Reshaping a minibinder against the chromophore lyase CpcS/CpeS

The target was the chromophore lyase CpcS/CpeS from Cyanophyceae: MKISEFINLSVGEWFSQRTNYNLNQQTAENAKANLTIELLEANHPQITPICQQHQLDSNLIVGSLKHSWDNSVDWGKPKQQGSALIIFLAEEDNTEQGKIIQIATGTNSGVSFGQYLLAQDQALTLTLKMEQIEAQERLWFASDNLRLRTTMVKESTGTMQTAFYSEIRKITQKTQSIPTNAATNA

The starting design was a 64-residue minibinder: SKIERELAKIVYKAFKEMFEEFKRRVPKNVDGMSPEEAREFMAKLGQELVQEAIEEVEEFLKQQ

In silico complex, binder last:
């Protein structure tokens, strides 16, 4: 799988669930969210200003993903929502690695810069740095409908958190639209 | 501190190992499961892996 295929496969609506561990407090937390991921074109009005502001060559963009999430499915939790835009820019000699820029809104608003690497085992590693935060994320599709994601976040204060996500594509039972089928009739 | 650096190394190693273990424990037939079964199974698996990471960290801290 190429990085463009990984990016395209990410598009859709997902039920996201995680277990987070705060190392310093030795506490664990479960959370659930609706997650929508949309592909934005390099000339999209949300992308062009970012490229200009940060002097990025939009011709190097291999994909731009807008994430939108809400926790309405997580009963008993305070209502929260947010969004993040991630732009993937390929390196010159290998499109399976390159740079990322992430623009987040909501609780963790800000701009982060980092790197991506899609390994031969088809796991995507994201490394992101902000002034006071380092984050690493690993993503892997177990199938077209199930994505695993693990994160580690380290703050400059020494706070560390790790999380395990499963993200399950929202599919209705009425999507049996692929006939098994008359065209290949044996 | 030195203890914090050693703990970070343990956590990074566990993080890599637990990701590979997460991949290994996913059912091969997960797409054949009902949505509710898949969500429940994967939530439990994530919780089990976090608990295993917790135990590894706690074991390190007891040796300090």
């Amino acid at each position: 799988m190429k990085i463009s295929e990984f990016i395209n496969l990410s598009v859709g609506e997902w039920f996201s669930q995680r277990t987070n561990y705060n190392l310093n407090q030795q506490t664990a937390e479960n959370a659930k969210a609706n997650l929508t991921i949309e592909l934005l074109e390099a000339n999209h009005p949300q992308i062009t200003p970012i490229c200009q502001q940060h002097q990025l060559d939009s011709n190097l963009i291999v994909g731009s993903l807008k994430h939108s999430w809400d926790n309405s499915v997580d009963w008993g939790k305070p209502k929260q929502q947010g969004s993040a835009l991630i732009i993937f820019l390929a390196e010159e000699d290998n499109t399976e690695q390159g740079k990322i820029i992430q623009i987040a809104t909501g609780t963790n608003s800000g701009v982060s810069f980092g790197q991506y690497l899609l390994a031969q085992d088809q796991a995507l590693t994201l490394t992101l740095k902000m002034e006071q935060i380092e984050a690493q994320e690993r993503l892997w599709f177990a199938s077209d409908n199930l994505r695993l994601r693990t994160t580690m976040v380290k703050e400059s204060t020494g706070t560390m958190q790790t999380a395990f996500y499963s993200e399950i594509r929202k599919i209705t039972q009425k999507t049996q639209s692929i006939p098994t089928n008359a065209a290949t009739n044996a | 501190s030195k203890i914090e650096r050693e703990l970070a190394k343990i956590v990074y190693k566990a993080f890599k190992e637990m990701f590979e273990e997460f991949k290994r424990r996913v059912p091969k037939n997960v797409d054949g499961m009902s949505p509710e079964e898949a969500r429940e199974f994967m939530a439990k698996l994530g919780q089990e892996l976090v608990q295993e990471a917790i135990e590894e960290v706690e074991e390190f801290l007891k040796q300090q």

The site lay mostly on the target's beta strands. It offered nonpolar side chains such as Y21, W140, L146, M152 and F164, alongside polar ones such as D121 and S143. The binder covered it with two helices and their connecting loop. Every statement about binding here rests on a prediction, and the structures too were computed, not measured. Each variant was made from, and compared with, the best binder so far, called the working design.

F19->I, in helix 1, was predicted to bind far more weakly. The phenylalanine had rested against target residues A123, R138, W140 and T150, and with isoleucine the binder could not be placed reliably. A shorter, branched side chain probably could not cover that patch as the flat ring did.

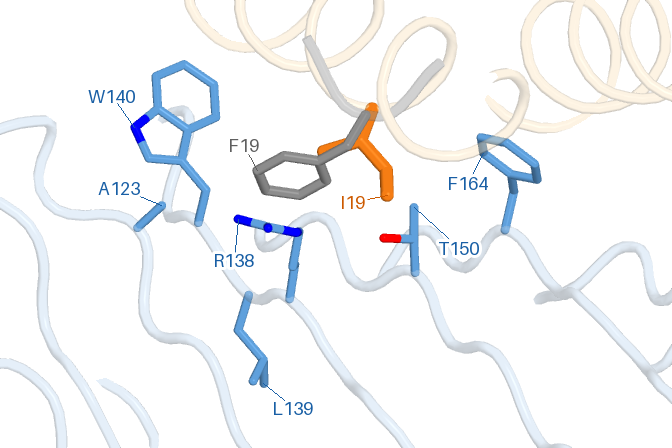
F19->I overlaid on the earlier pose near target R138, W140 and T150, with the old side chain gray, the new one orange and target residues blue. Dashes in these pictures mark polar contacts in a single prediction; the discussion ignores those that don't recur across predictions.

With K23->M, a turn further along, predicted binding was much weaker. Lysine had formed a salt bridge with the target's D121 while leaning on W140. Methionine offered a similarly long chain without the charge, so losing the salt bridge may explain why no convincing complex emerged.

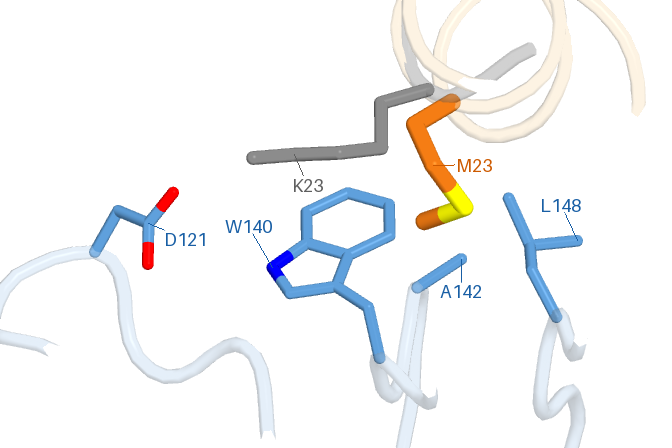
K23->M overlaid on the earlier pose, beside target D121 and W140.

F15->A in helix 1, paired with E58->L in helix 2, made the design far less likely to bind, by the model. The binder's F15 had lain across target T150, T151 and M152, whereas E58 only grazed target Q26. The variant's placement was uncertain. Removing the ring seems the likelier cause, though neither mutation was tested alone.

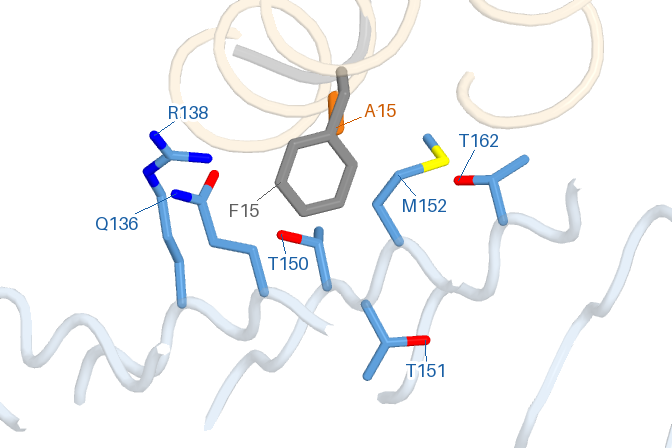
F15->A with target T150, T151 and M152.

The loop mutation D31->K was expected to hurt badly. Aspartate had made a hydrogen bond with the target's S143, and the variant had no dependable binding geometry. A charged lysine side chain cannot accept a hydrogen bond, so the swap plausibly removed an anchor for the loop. The starting sequence remained the working design.

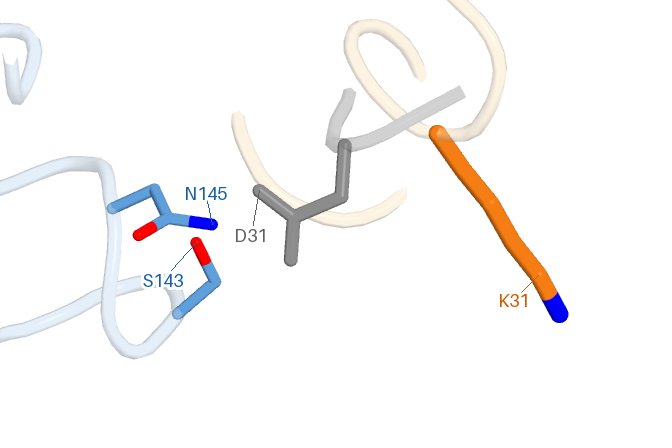
D31->K overlaid on the earlier pose, near target S143 and N145.

A53->L, in helix 2, was predicted to bind much more tightly. Alanine had made no consistent contact, but leucine reached the target's Y21. The longer nonpolar side chain probably filled empty space beside that aromatic ring. The working design took on L53.

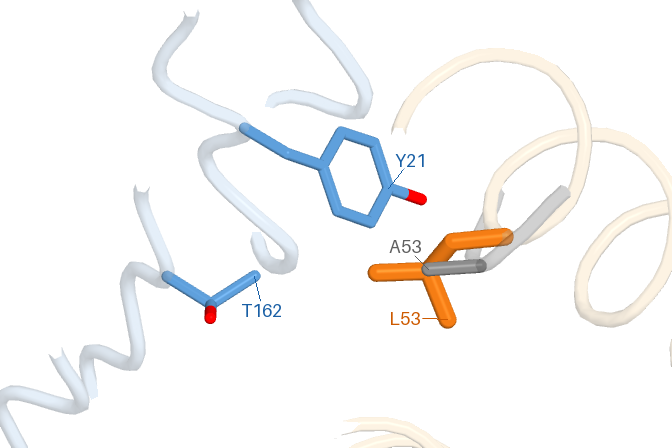
A53->L beside target Y21 and T162.

Predicted binding was stronger with F22->T, in helix 1. Phenylalanine had touched target L148, T150, F164 and Y165, of which threonine kept only L148 and F164. Elsewhere, binder M18 gained target T150 and binder M42 gained target F164, although binder V26 lost contacts. The smaller residue may have let its neighbors settle closer to the strands. T22 was carried forward.

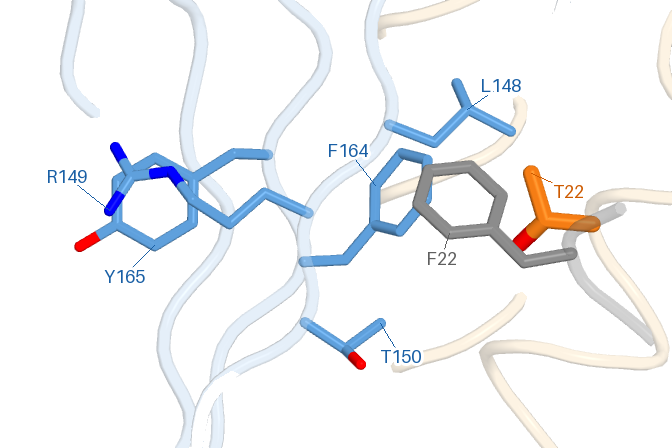
F22->T among target L148, T150, F164 and Y165.

M18->W in helix 1 and V30->F in the loop were together expected to help. Tryptophan met the same target residues as methionine, T150 and F164, while phenylalanine kept valine's contact with target L146 and added I168. Both rings could have buried more nonpolar surface, but their separate contributions were unknown. Both joined the working design.

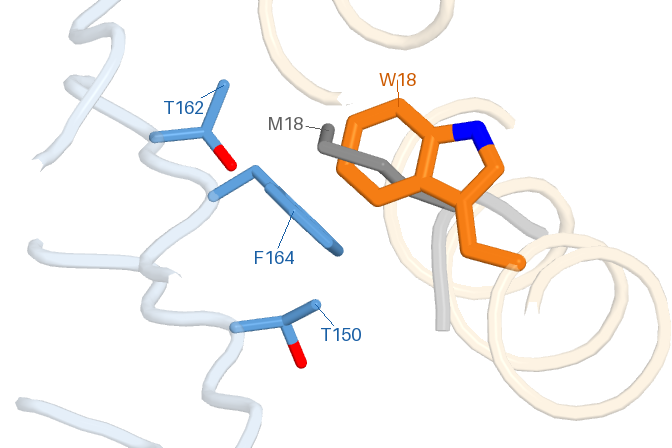
M18->W with target T150, T162 and F164.

A variant combining Y12->W in helix 1 with V50->F in helix 2 was predicted to bind worse. Position 12 kept target Q136 but lost M152. Position 50 spread from target T19 and Y21 onto T162, A163 and F164, while binder L53 lost target Y21 and binder F15 lost target M152. The added bulk may have displaced useful packing nearby, and the pair was dropped.

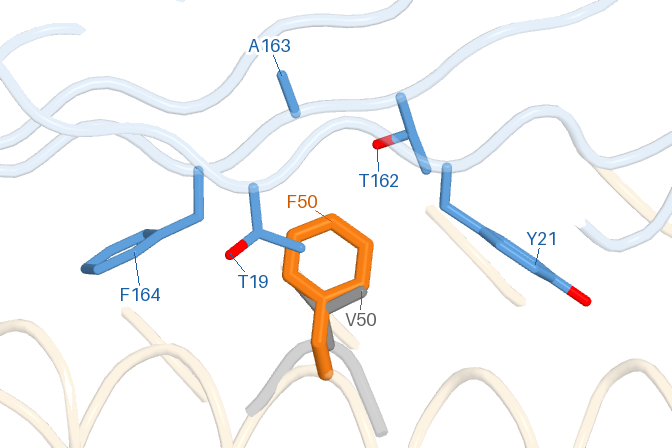
V50->F among target T19, Y21, T162 and F164.

E4->F in helix 1 and V57->I in helix 2 left predicted binding about the same. Phenylalanine added target N24 to the existing M160 contact, and isoleucine added target L23 to Y21. However, binder V50 and L53 both came off the target's Y21, so gains and losses perhaps cancelled. Neither mutation was kept.

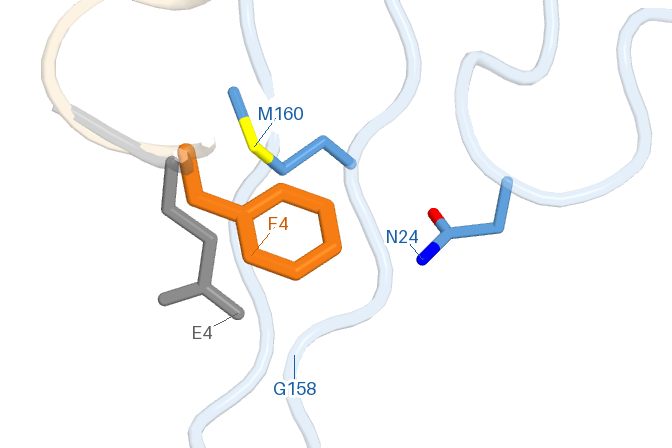
E4->F near target N24, G158 and M160.

With W18->S and L53->R, one in each helix, the design was far less likely to bind, by the model. Tryptophan's packing against target T150 and F164 gave way to faint contact with W140 and T150. Arginine lost leucine's hold on target Y21 and only brushed T162. Putting polar groups where nonpolar surfaces had met was probably costly, though the cost could not be divided between the mutations. The working design retained W18 and L53.

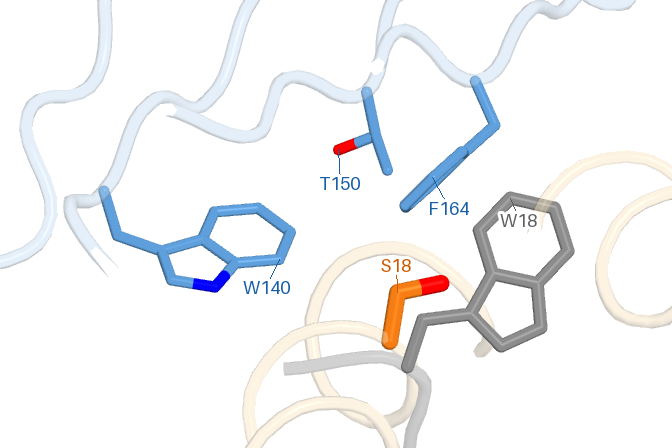
W18->S beside target W140, T150 and F164.

Q47->N, in helix 2, made little difference to predicted binding. Glutamine had rested on the target's N30, while the shorter asparagine formed a hydrogen bond with target T19. This looked like an even trade between polar partners, and Q47 stayed.

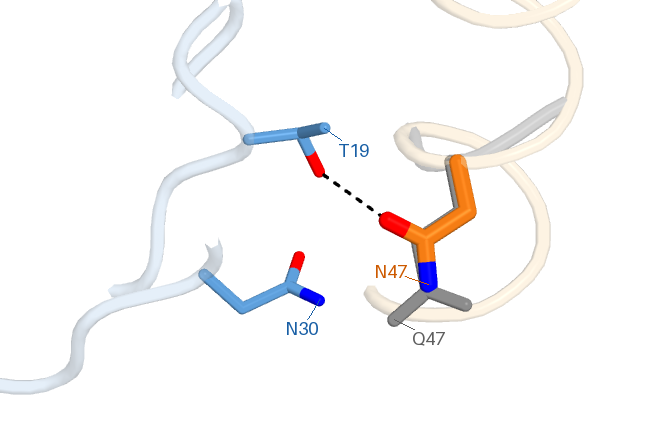
Q47->N with target T19 and N30.

F15->M in helix 1 with Q47->Y in helix 2 was expected neither to help nor to hurt. Methionine preserved the ring's contacts with target T150, T151 and M152, while tyrosine merely skimmed target T19 and glutamine's former partner, N30. Set beside the earlier alanine variant, this suggested that binder position 15 needed nonpolar bulk more than an aromatic ring. The working design was unchanged.

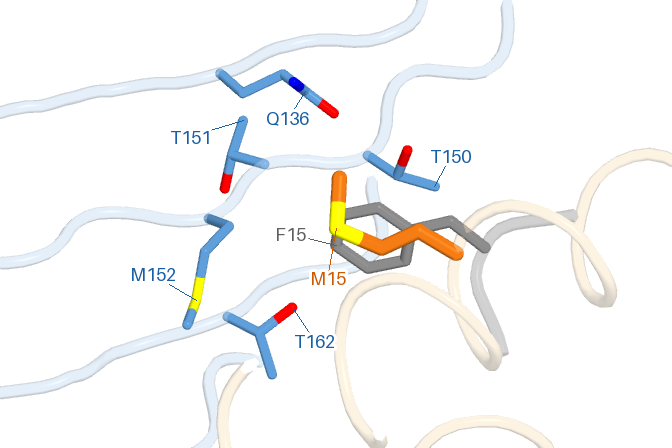
F15->M against target T150, T151 and M152.

L7->I, early in helix 1, was predicted to bind about as tightly as the working design. Both isomers touched target L23 and M160, a greasy patch that apparently tolerated either branching pattern. Leucine stayed.

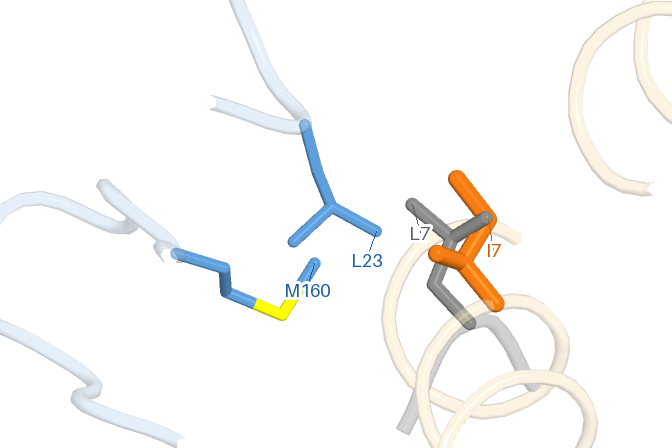
L7->I near target L23 and M160.

For V50->T, in helix 2, predicted binding held steady. Threonine has nearly valine's shape, with a hydroxyl replacing a methyl, and it kept the contacts with target T19 and Y21. Size may have mattered more than polarity here. The mutation was not adopted.

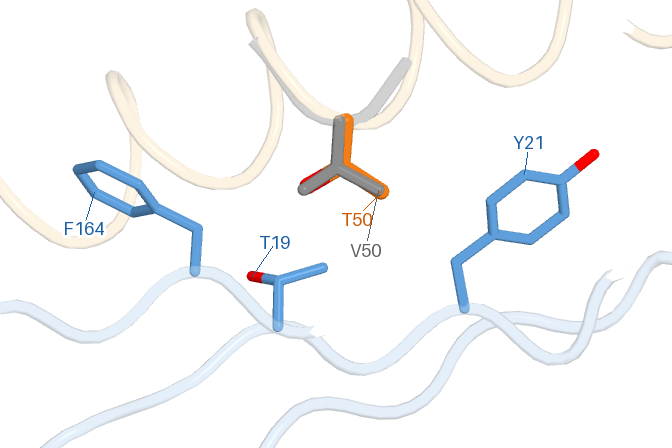
V50->T beside target T19, Y21 and F164.

F30->Y, in the loop, was about equally likely to bind, by the model. The ring stayed on the target's L146 but exchanged I168 for N145. That more polar neighbor may have suited the added hydroxyl without offering a net gain, and F30 remained.

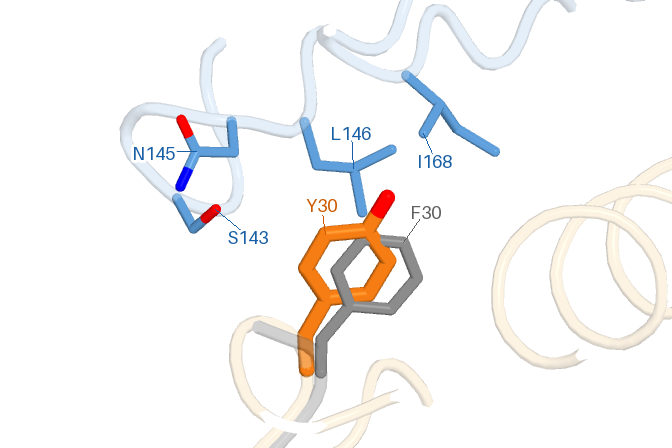
F30->Y among target N145, L146 and I168.

Y12->S, in helix 1, left predicted binding essentially unchanged. Tyrosine had touched target Q136 and M152, whereas the small serine found no lasting partner, and binder F15 also lost target M152. The contacts did not explain why these losses were tolerated. The working design kept Y12.

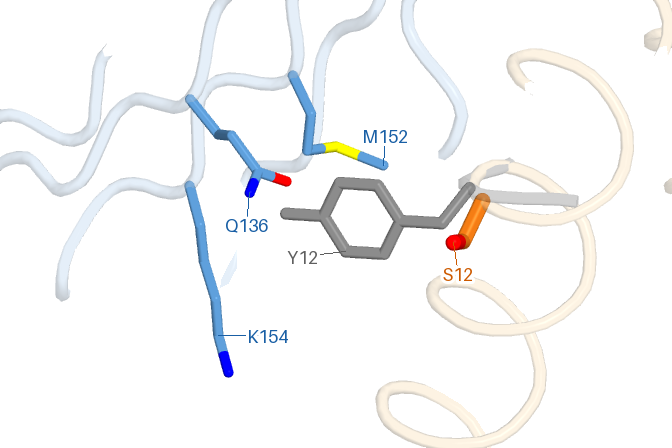
Y12->S near target Q136, M152 and K154.

L7->M, in helix 1, was predicted to bind neither better nor worse. Flexible methionine reached target L23 and M160 just as leucine had, again suggesting that this patch accepted several nonpolar shapes. It was not carried forward.

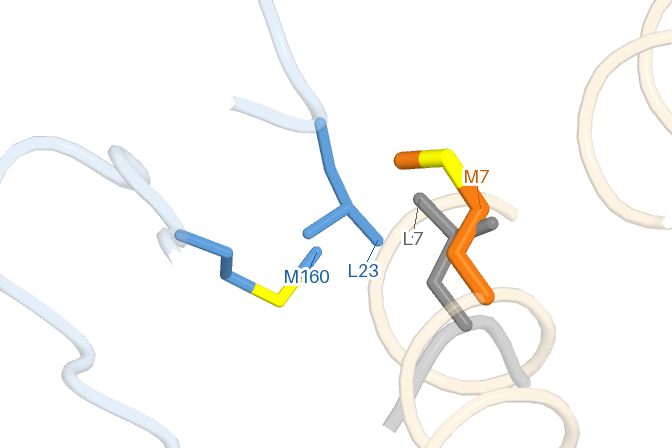
L7->M with target L23 and M160.

With R39->N, in helix 2, predicted binding was much the same. Asparagine gave up arginine's contact with target I168 but kept both the packing against the target's F15 and the backbone hydrogen bond with target Q17. Arginine's length and charge therefore seemed dispensable, though R39 stayed in place.

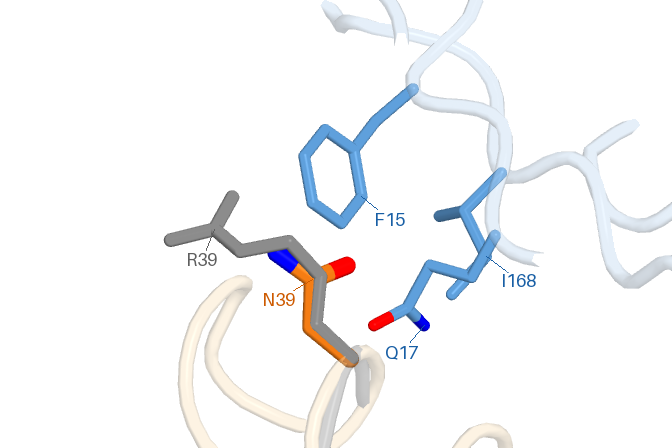
R39->N beside target F15, Q17 and I168.

The best design overall carried M18->W, F22->T, V30->F and A53->L, and was predicted to bind far more tightly than the start, with a confidently modelled interface. Its sequence was: SKIERELAKIVYKAFKEWFEETKRRVPKNFDGMSPEEAREFMAKLGQELVQELIEEVEEFLKQQ

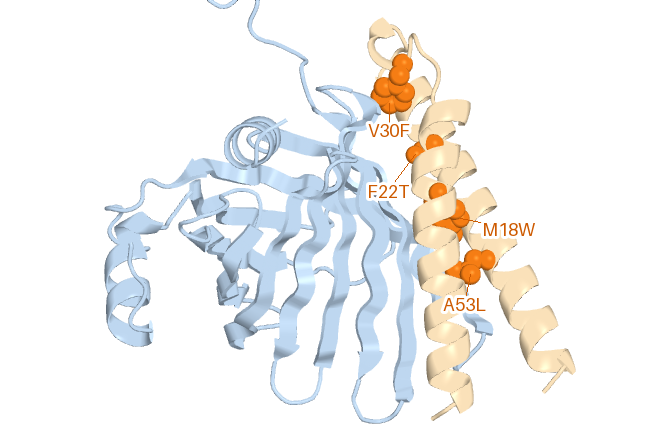
The whole final complex, with the target pale blue, the binder pale orange and the side chains that differ from the start as orange spheres.

Against this target, the predictions favored nonpolar coverage from both helices and the loop. In helix 1, that meant phenylalanine at 19 against target W140, and a sizeable nonpolar residue at 15 over target T150 to M152. In helix 2, leucine at 53 against target Y21 gave the clearest single gain. Aromatic rings at 18 and 30 were favored as a pair, reaching target F164 and L146 respectively, while position 22 did better with a small threonine than with a ring. The polar residues worth preserving were binder D31, hydrogen-bonded to target S143, and K23, although its salt bridge to target D121 in the starting model was not evident in the final one.

Binder positions 7, 39 and 47 tolerated the substitutions tried, as did 12 with serine and 50 with threonine. The predictions argued against shrinking F19, neutralizing K23 or reversing the charge of D31. With less certainty, because the mutations came in pairs, they also disfavored alanine at 15, polar residues at 18 and 53, and extra bulk at 12 and 50.